A glycine lay in the middle of a strand on the target, a YbjN domain-containing protein from Myxococcia. Having no side chain, it left the backbone open to approach, amid a mixture of polar and hydrophobic neighbours. An 89-residue helical minibinder was modelled against this surface.

Target sequence: MSSVEDLDSFFIQTGLQYEQIGKSTWVITPDSAHPAQIGVSADPPVVVFSIVMFTLGGQEEDHEGLFRCLLELNAELLHSSYSLQGDRVVLSGAQQLENLDFNEFQAMIDDMCMALDNHWDKLATWGRPASQSQDTGAAAEGSA

Starting binder sequence: SSRGEKAKKELKKLVVKNASEEDFEEVMQLLAEYMDNGGDEDAKDKGLFMLHLLTGDDPKLFKKVAKLFKDLVEEYKKDPEEIKKIVKN

The predicted pose of the binder on its target:
């Protein structure tokens, strides 16, 4: 059993701003200081939730540290996980539509909001080159 | 129609600038699937969700590309044969 109509009440119950952009696709604005959108797509038998966290730069930076960080942060998540989709770091999760209730729906959104609150600044150090990351060696250079 | 051509050109410009020509071609393929299957809402939803994934964390850009995508769907409803040609070219 799957019903897109059952999802409409869940969006309302979250109390978050949302917009239906297609018959089975929505965007939720999470309660976060960070500019993020949760895309929600119901494609029976599943519903998928997705946040694009950032796009990897075209510069050849050390992504090994980022990938290790993403794996460690995944251990803190209950319902969602980070992955790479092309050049994009994506936080996503899926639930079965059959017997989905609001508590499960809200739990996914809560997991993603926790990630935004606790992971955003840590991940921002790898999102794009920052002059700070390149200049931190100046103090060591001065001691020689 | 000239509206369909303009919408496609602007959508291409924004998607290629933020992602790639290959990504734009995938979006257009999903629109073509929508049109080939008599208004297949699943293909339309997949296209809109792909635009969400392609526009990253830029909500204003997402709203622009989503509107252009929907404009092509609306033009298709008015003139299916013309818009189908535009999308598949």
């Amino acid at each position: 059993m799957s019903s897109v109509e059952d999802l409409d009440s869940f969006f309302i119950q979250t109390g978050l701003q949302y917009e239906q952009i297609g018959k089975s696709t929505w965007v939720i604005t999470p309660d976060s200081a960070h500019p993020a959108q949760i895309g929600v797509s119901a494609d029976p038998p599943v519903v998928v939730f997705s946040i694009v966290m950032f796009t990897l730069g075209g510069q050849e930076e050390d992504h090994e540290g980022l990938f290790r960080c993403l794996l460690e942060l995944n251990a803190e998540l209950l319902h969602s996980s980070y992955s790479l989709q092309g050049d994009r770091v994506v936080l996503s999760g899926a639930q079965q539509l059959e017997n989905l209730d609001f508590n499960e729906f809200q739990a996914m959104i809560d997991d993603m909001c926790m990630a935004l609150d606790n992971h955003w600044d840590k991940l921002a150090t790898w999102g794009r080159p920052a002059s700070q990351s390149q200049d931190t060696g100046a103090a060591a250079e001065g001691s020689a | 129609s000239s509206r369909g051509e303009k919408a496609k050109k602007e959508l291409k410009k924004l998607v290629v600038k933020n992602a790639s020509e290959e990504d734009f071609e995938e979006v257009m393929q999903l629109l073509a699937e929508y049109m080939d299957n008599g208004g297949d809402e699943d293909a339309k939803d997949k296209g809109l969700f792909m635009l969400h994934l392609l526009t990253g964390d830029d909500p204003k850009l997402f709203k622009k590309v989503a509107k252009l995508f929907k404009d092509l769907v609306e033009e298709y409803k008015k003139d299916p044969e013309e818009i189908k040609k535009i999308v598949k070219n």

All structures and effects on binding described here were computed, so they are plausible estimates and not measurements.

The binder's third helix made most of the starting interface. Its F49 and H52 lay against that glycine, target G39, while E41 and D45 met the turn around target K23. Binder L48 rested on target I21, joined by F62 and K70 from the fourth helix.

The first variant carried H52->R, and its predicted affinity worsened sharply. The histidine had rested on target Q37 and G39 and hydrogen-bonded to the backbone of G39 and S50. With arginine, the binder could not be placed reliably, suggesting that a long, charged chain suited this shallow spot less well than a compact ring.

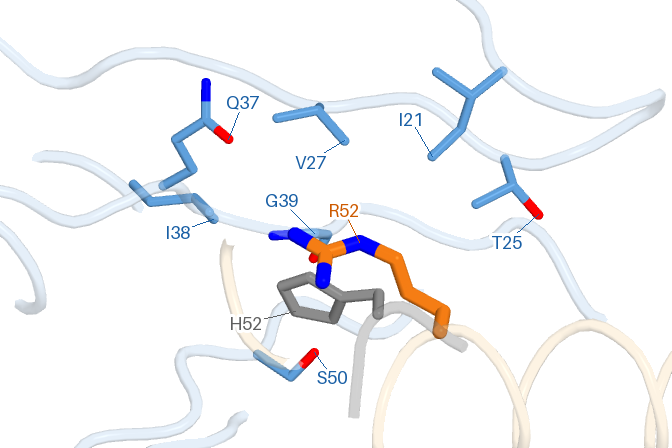
H52->R near target Q37, G39 and S50, with the old side chain in gray, the new one in orange and target residues in blue. Each close-up shows one of several predicted models, with close polar atoms joined by dashes; some don't hold up in repeat predictions, and the text doesn't count them.

The binder next received D45->F and D57->G, and the computed outcome was a steep decline. D45 had hydrogen-bonded to target T25 and the backbone of K23 and S24, whereas D57, in a binder loop, only grazed the target. No dependable pose emerged. Losing the D45 bonds seemed the likelier cause, although the pairing left this open.

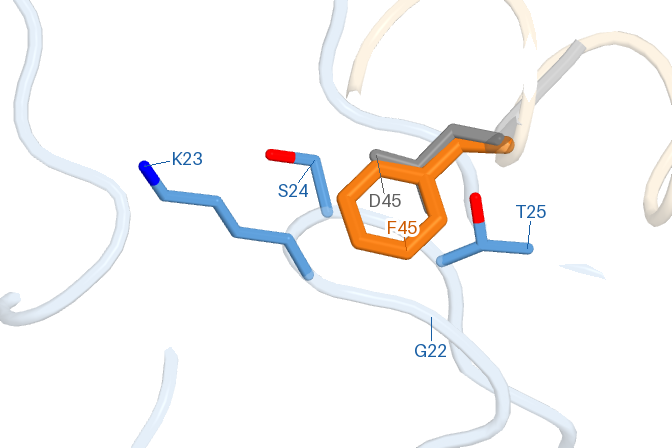
D45->F beside target G22 through T25, with the variant laid onto the earlier pose.

The predicted effect of D45->E with L54->E, judged against the running best, was a large reduction in binding. Glutamate kept the charge at position 45 but added a carbon, perhaps overshooting the target's turn. Binder L54 had only brushed target R88. Whether an acid there could pair with that arginine was unclear, because the binder's placement was uncertain.

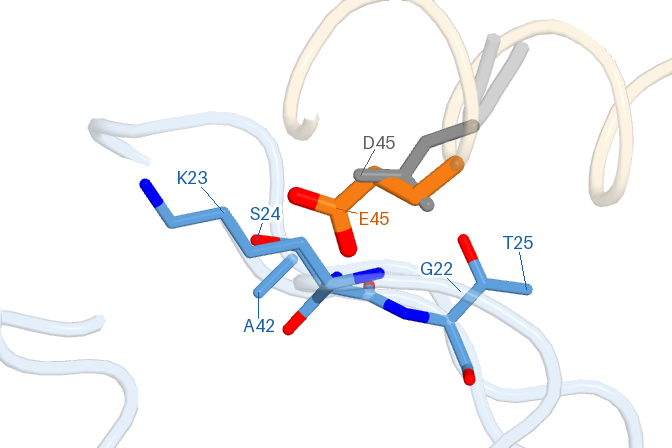
D45->E near target K23, S24 and T25, with the variant laid onto the earlier pose.

Given D45->Y alone, the variant was expected to fall far short of the running best. The small acid's hydrogen-bond network gave way to a bulky phenol, and no convincing complex formed. A single replacement at this position was thus enough to disrupt the modelled interface.

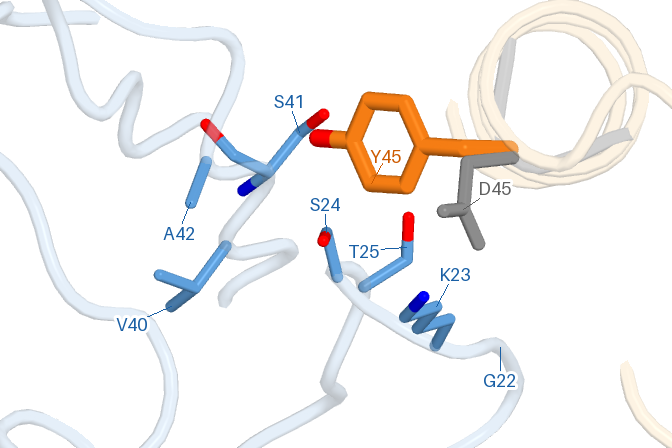
D45->Y near target K23, T25 and S41, with the variant laid onto the earlier pose.

As a result of G56->S, in the loop after the third helix, predicted affinity was lost. Glycine had scarcely reached target V52, while serine hydrogen-bonded to the V52 backbone and made a backbone-to-backbone bond with target Q37. These added bonds did not explain the decline. Possibly the loop preferred a shape more accessible to glycine.

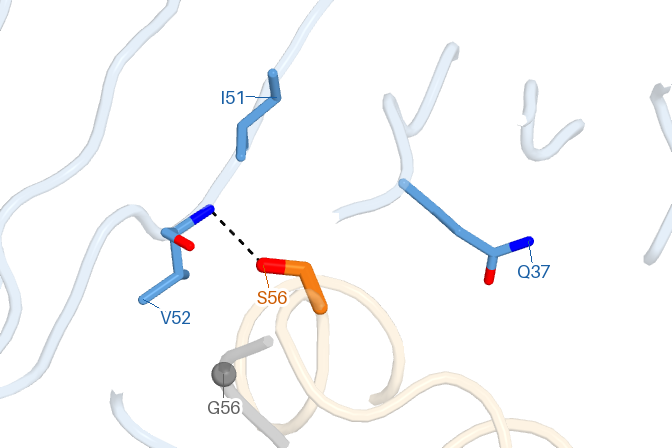
G56->S beside target Q37, I51 and V52.

Another variant combined F49->D with G56->A, and modelled affinity worsened greatly. The phenylalanine had covered target T25, G39 and S41, while the glycine offered little contact. The variant found no reliable pose. Aspartate probably removed a broad surface and imposed a charge that was costly to bury, though the loop mutation may also have contributed.

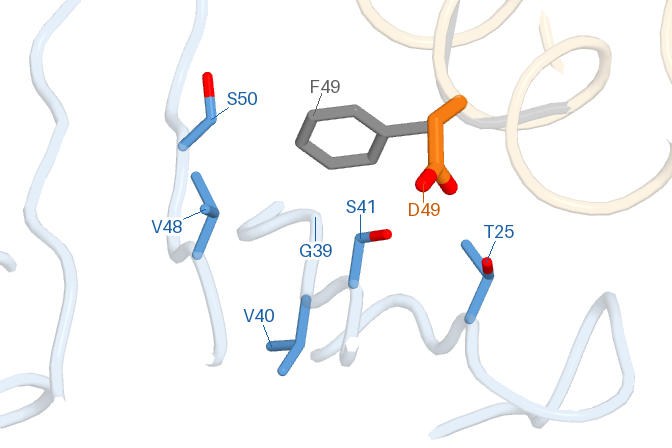
F49->D over target T25, G39 and S41, with the variant laid onto the earlier pose.

When D45->L and K70->I were introduced, the predicted outcome was a severe decline. Leucine resembled aspartate in shape, but its side chain could not hydrogen-bond to the target's turn. Isoleucine likewise lacked the amino group that lysine could offer the backbone of target I21. The resulting placement was too uncertain to interpret.

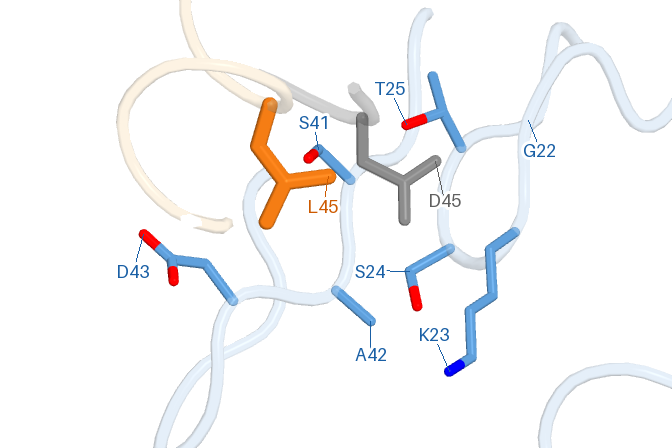
D45->L beside target G22, K23, S24 and T25.

Against the running best, the computed effect of D45->Q was a large reduction in binding, again without a trustworthy pose. Glutamine was polar, but longer than aspartate and uncharged. Together, the variants at position 45 suggested that the target's turn needed both a short reach and a carboxylate, a good acceptor for backbone NH groups.

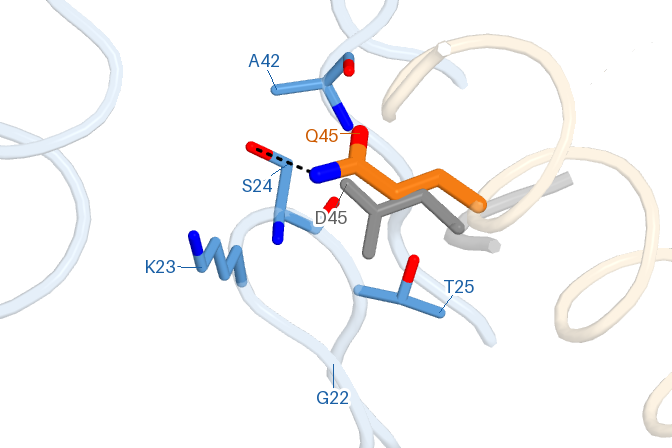
D45->Q near target K23, S24, T25 and A42.

Given E41->D, the variant was expected to surpass the running best in binding. Both acids lay against target K23, so the local contacts did not explain the gain. Elsewhere, the backbone of binder N18 acquired a hydrogen bond to target R88, perhaps through a small adjustment in seating. D41 was carried forward.

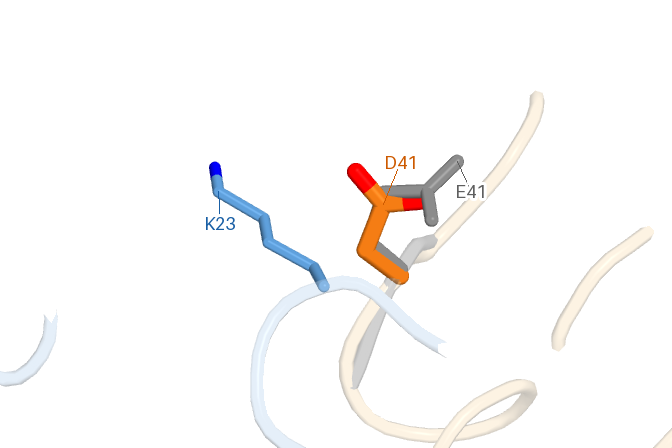
E41->D beside target K23, with the old binder laid onto the new pose.

As a result of L53->F and K70->Y, much predicted affinity was lost. The leucine, on the third helix, had only skimmed the target, whereas phenylalanine pressed against target V52, Q85 and V90. Tyrosine kept the hydrogen bond to the target's I21 backbone. The contacts gave no clear reason for the loss, and neither mutation could be blamed alone.

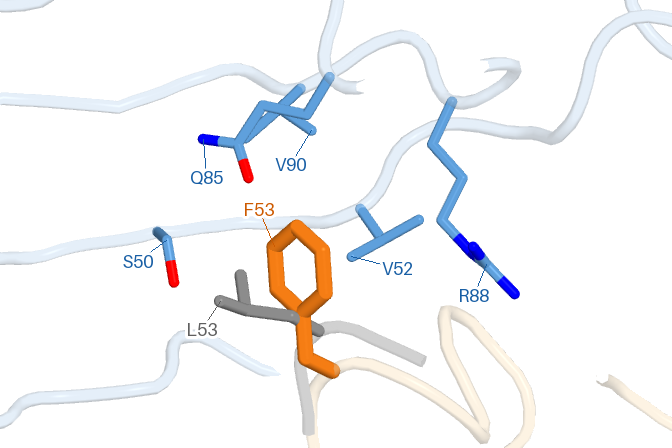
L53->F among target V52, Q85, R88 and V90.

With D41->Y and F62->K in place, computed affinity worsened markedly, and the binder had no well-defined position. One mutation removed the acid beside target K23. The other put a charge where a ring had covered target I21 and V27, a hydrophobic pair presumably ill suited to lysine. Either could have done the damage.

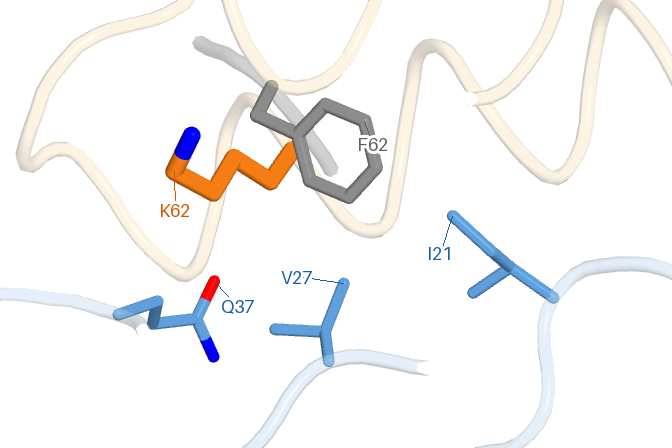
F62->K near target I21, V27 and Q37.

The binder was then given K17->M and D57->T, and the modelled outcome was a steep decline. Position 17, on the first helix, made no lasting contact in either form. In the running best, D57 lay against target V52 and hydrogen-bonded to T55, but threonine instead met target P35, A36 and W120 in a shifted pose. Target R88 gained a salt bridge with binder D23 but lost its bonds to the backbones of binder N18 and L54, and binder F62 left target V27. The aspartate may have helped hold the binder in register.

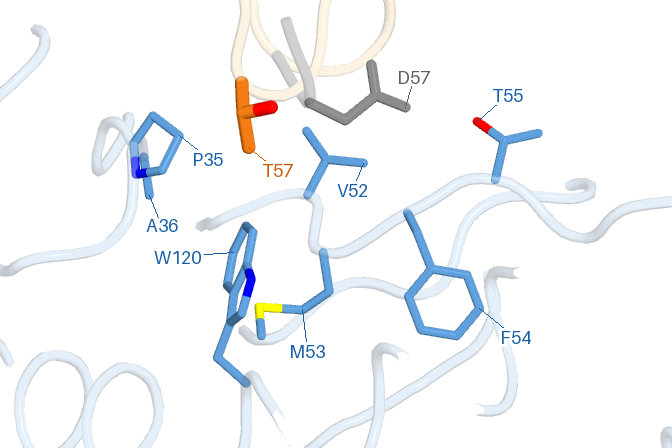
D57->T with target P35, A36, V52, T55 and W120.

The predicted effect of K46->R with F62->L was a reduction in binding. Lysine, on the third helix, had lightly touched target D43, and arginine found no steady partner. Leucine kept contact with target V27 but not I21, suggesting that it was too small to span both. Binder D23 again paired with target R88, while the N18 and L54 bonds to R88 and the D57 bond to target T55 disappeared.

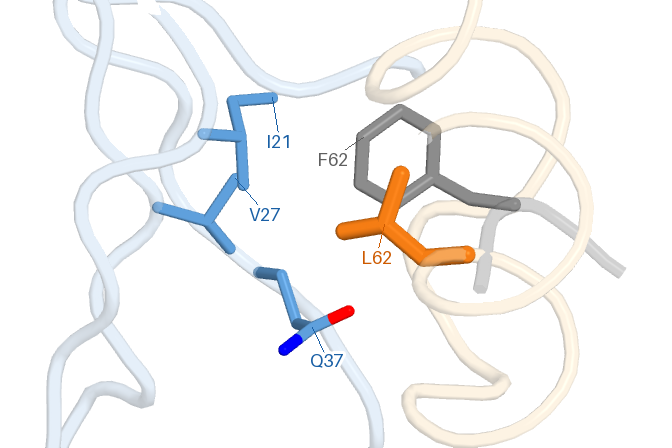
F62->L beside target I21, V27 and Q37.

Given D42->R and K70->Q, the variant was expected to bind better than the running best. Binder D42, on the third helix, had sat near the like charge of target D43, and arginine turned that repulsion into a salt bridge. Glutamine preserved the bond to the target's I21 backbone. Target Q37 also gained a hydrogen bond from binder H52 and lost contact with binder P59. The charge reversal was the most natural explanation, though it was not tested alone. Both mutations were kept.

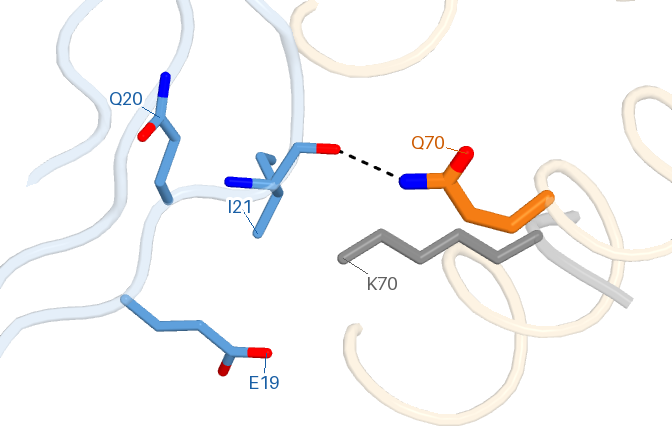
K70->Q beside target E19, Q20 and I21.

Following H52->N and Q70->Y, a great deal of predicted affinity was lost. Asparagine made only glancing contact with target V27, Q37 and G39, giving up histidine's packing and hydrogen bonds. Tyrosine kept the backbone bond to target I21 and added packing there. Among other changes, binder D45 lost its bond to target T25. The missing ring at position 52 was a plausible cause, but Y70 had also appeared in an earlier poor variant.

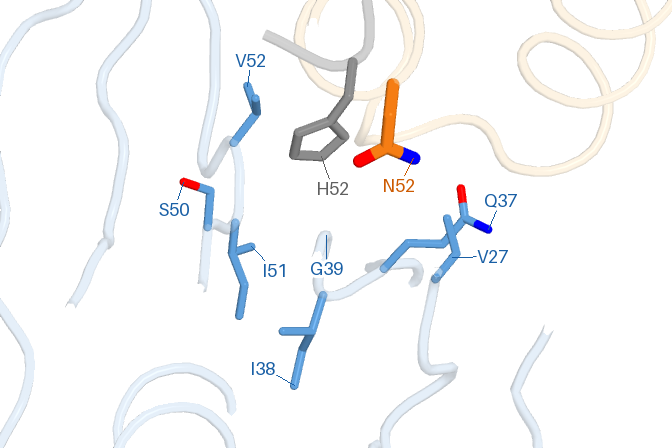
H52->N over target V27, Q37, G39 and S50.

A further variant carried F24->Y and H52->F, and predicted affinity improved. Position 24, on the second helix, had no stable target contact before or after. Phenylalanine lay on target Q37, G39 and S50 as histidine had, but without the hydrogen bonds. Read alongside the arginine and asparagine variants, this suggested that a flat ring mattered more here than polarity. Binder D57 gained contacts with target F54 and the T55 backbone, and binder P59 replaced F62 against target Q37. Both mutations entered the running best.

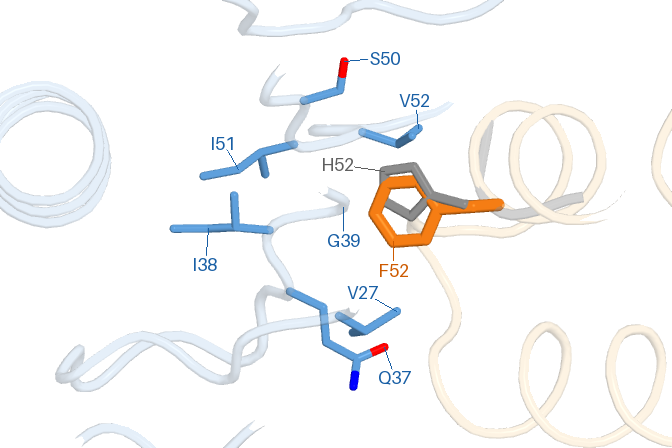
H52->F over target Q37, G39 and S50.

The binder then received F49->L and F62->Y, and the computed outcome was a large decline. F49 had spread across target T25, G39, S41 and V48, of which leucine reached only S41. Tyrosine stayed on target I21 but lost V27, perhaps because its hydroxyl fitted that hydrophobic patch poorly. Both mutations thinned the packing, and their shares could not be separated.

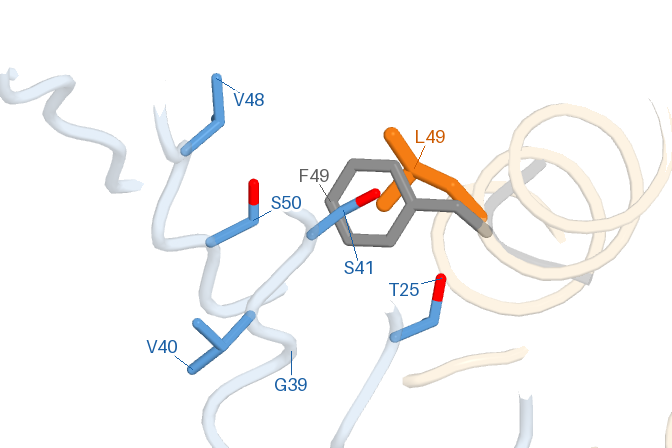
F49->L near target T25, G39, S41 and V48.

The best design overall therefore carried F24->Y, E41->D, D42->R, H52->F and K70->Q, and was predicted to bind far better than the starting binder, with a confidently modelled interface.

Final binder sequence: SSRGEKAKKELKKLVVKNASEEDYEEVMQLLAEYMDNGGDDRAKDKGLFMLFLLTGDDPKLFKKVAKLFQDLVEEYKKDPEEIKKIVKN

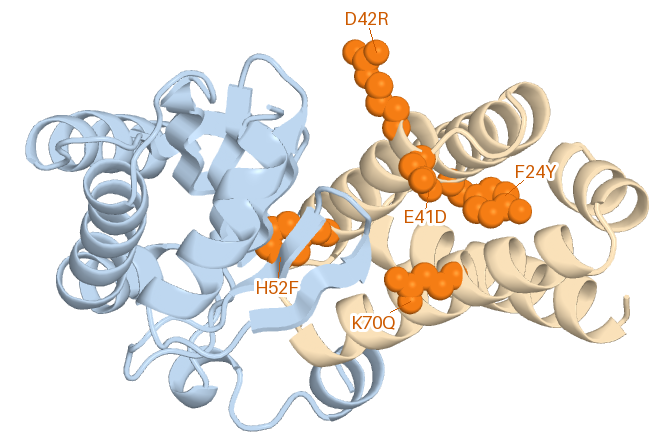
The whole final complex, with the target in pale blue, the binder in pale orange and side chains that differ from the start as orange spheres.

The predictions favored a binder that laid flat, nonpolar rings on the target's strands: F49 and F52 around target G39, and F62 across target I21 and V27, with binder L48 alongside. Around this core they favored short acids, above all D45 at the turn from target G22 to T25, along with D41 beside target K23 and D57 beside target T55. On the evidence of a paired mutation, they also favored a positive residue at binder position 42, facing target D43, and glutamine at 70 as a hydrogen-bond donor to the target's I21 backbone.

They disfavored every replacement tried for binder D45, as well as arginine at 52 and serine in place of the loop glycine at 56. Variants with smaller or charged side chains at the ring positions, or with tyrosine at 62 or 70, also fared poorly, although most carried a second mutation. Extra contacts alone did not ensure better predicted binding, and every gain came with the three rings and D45 in place.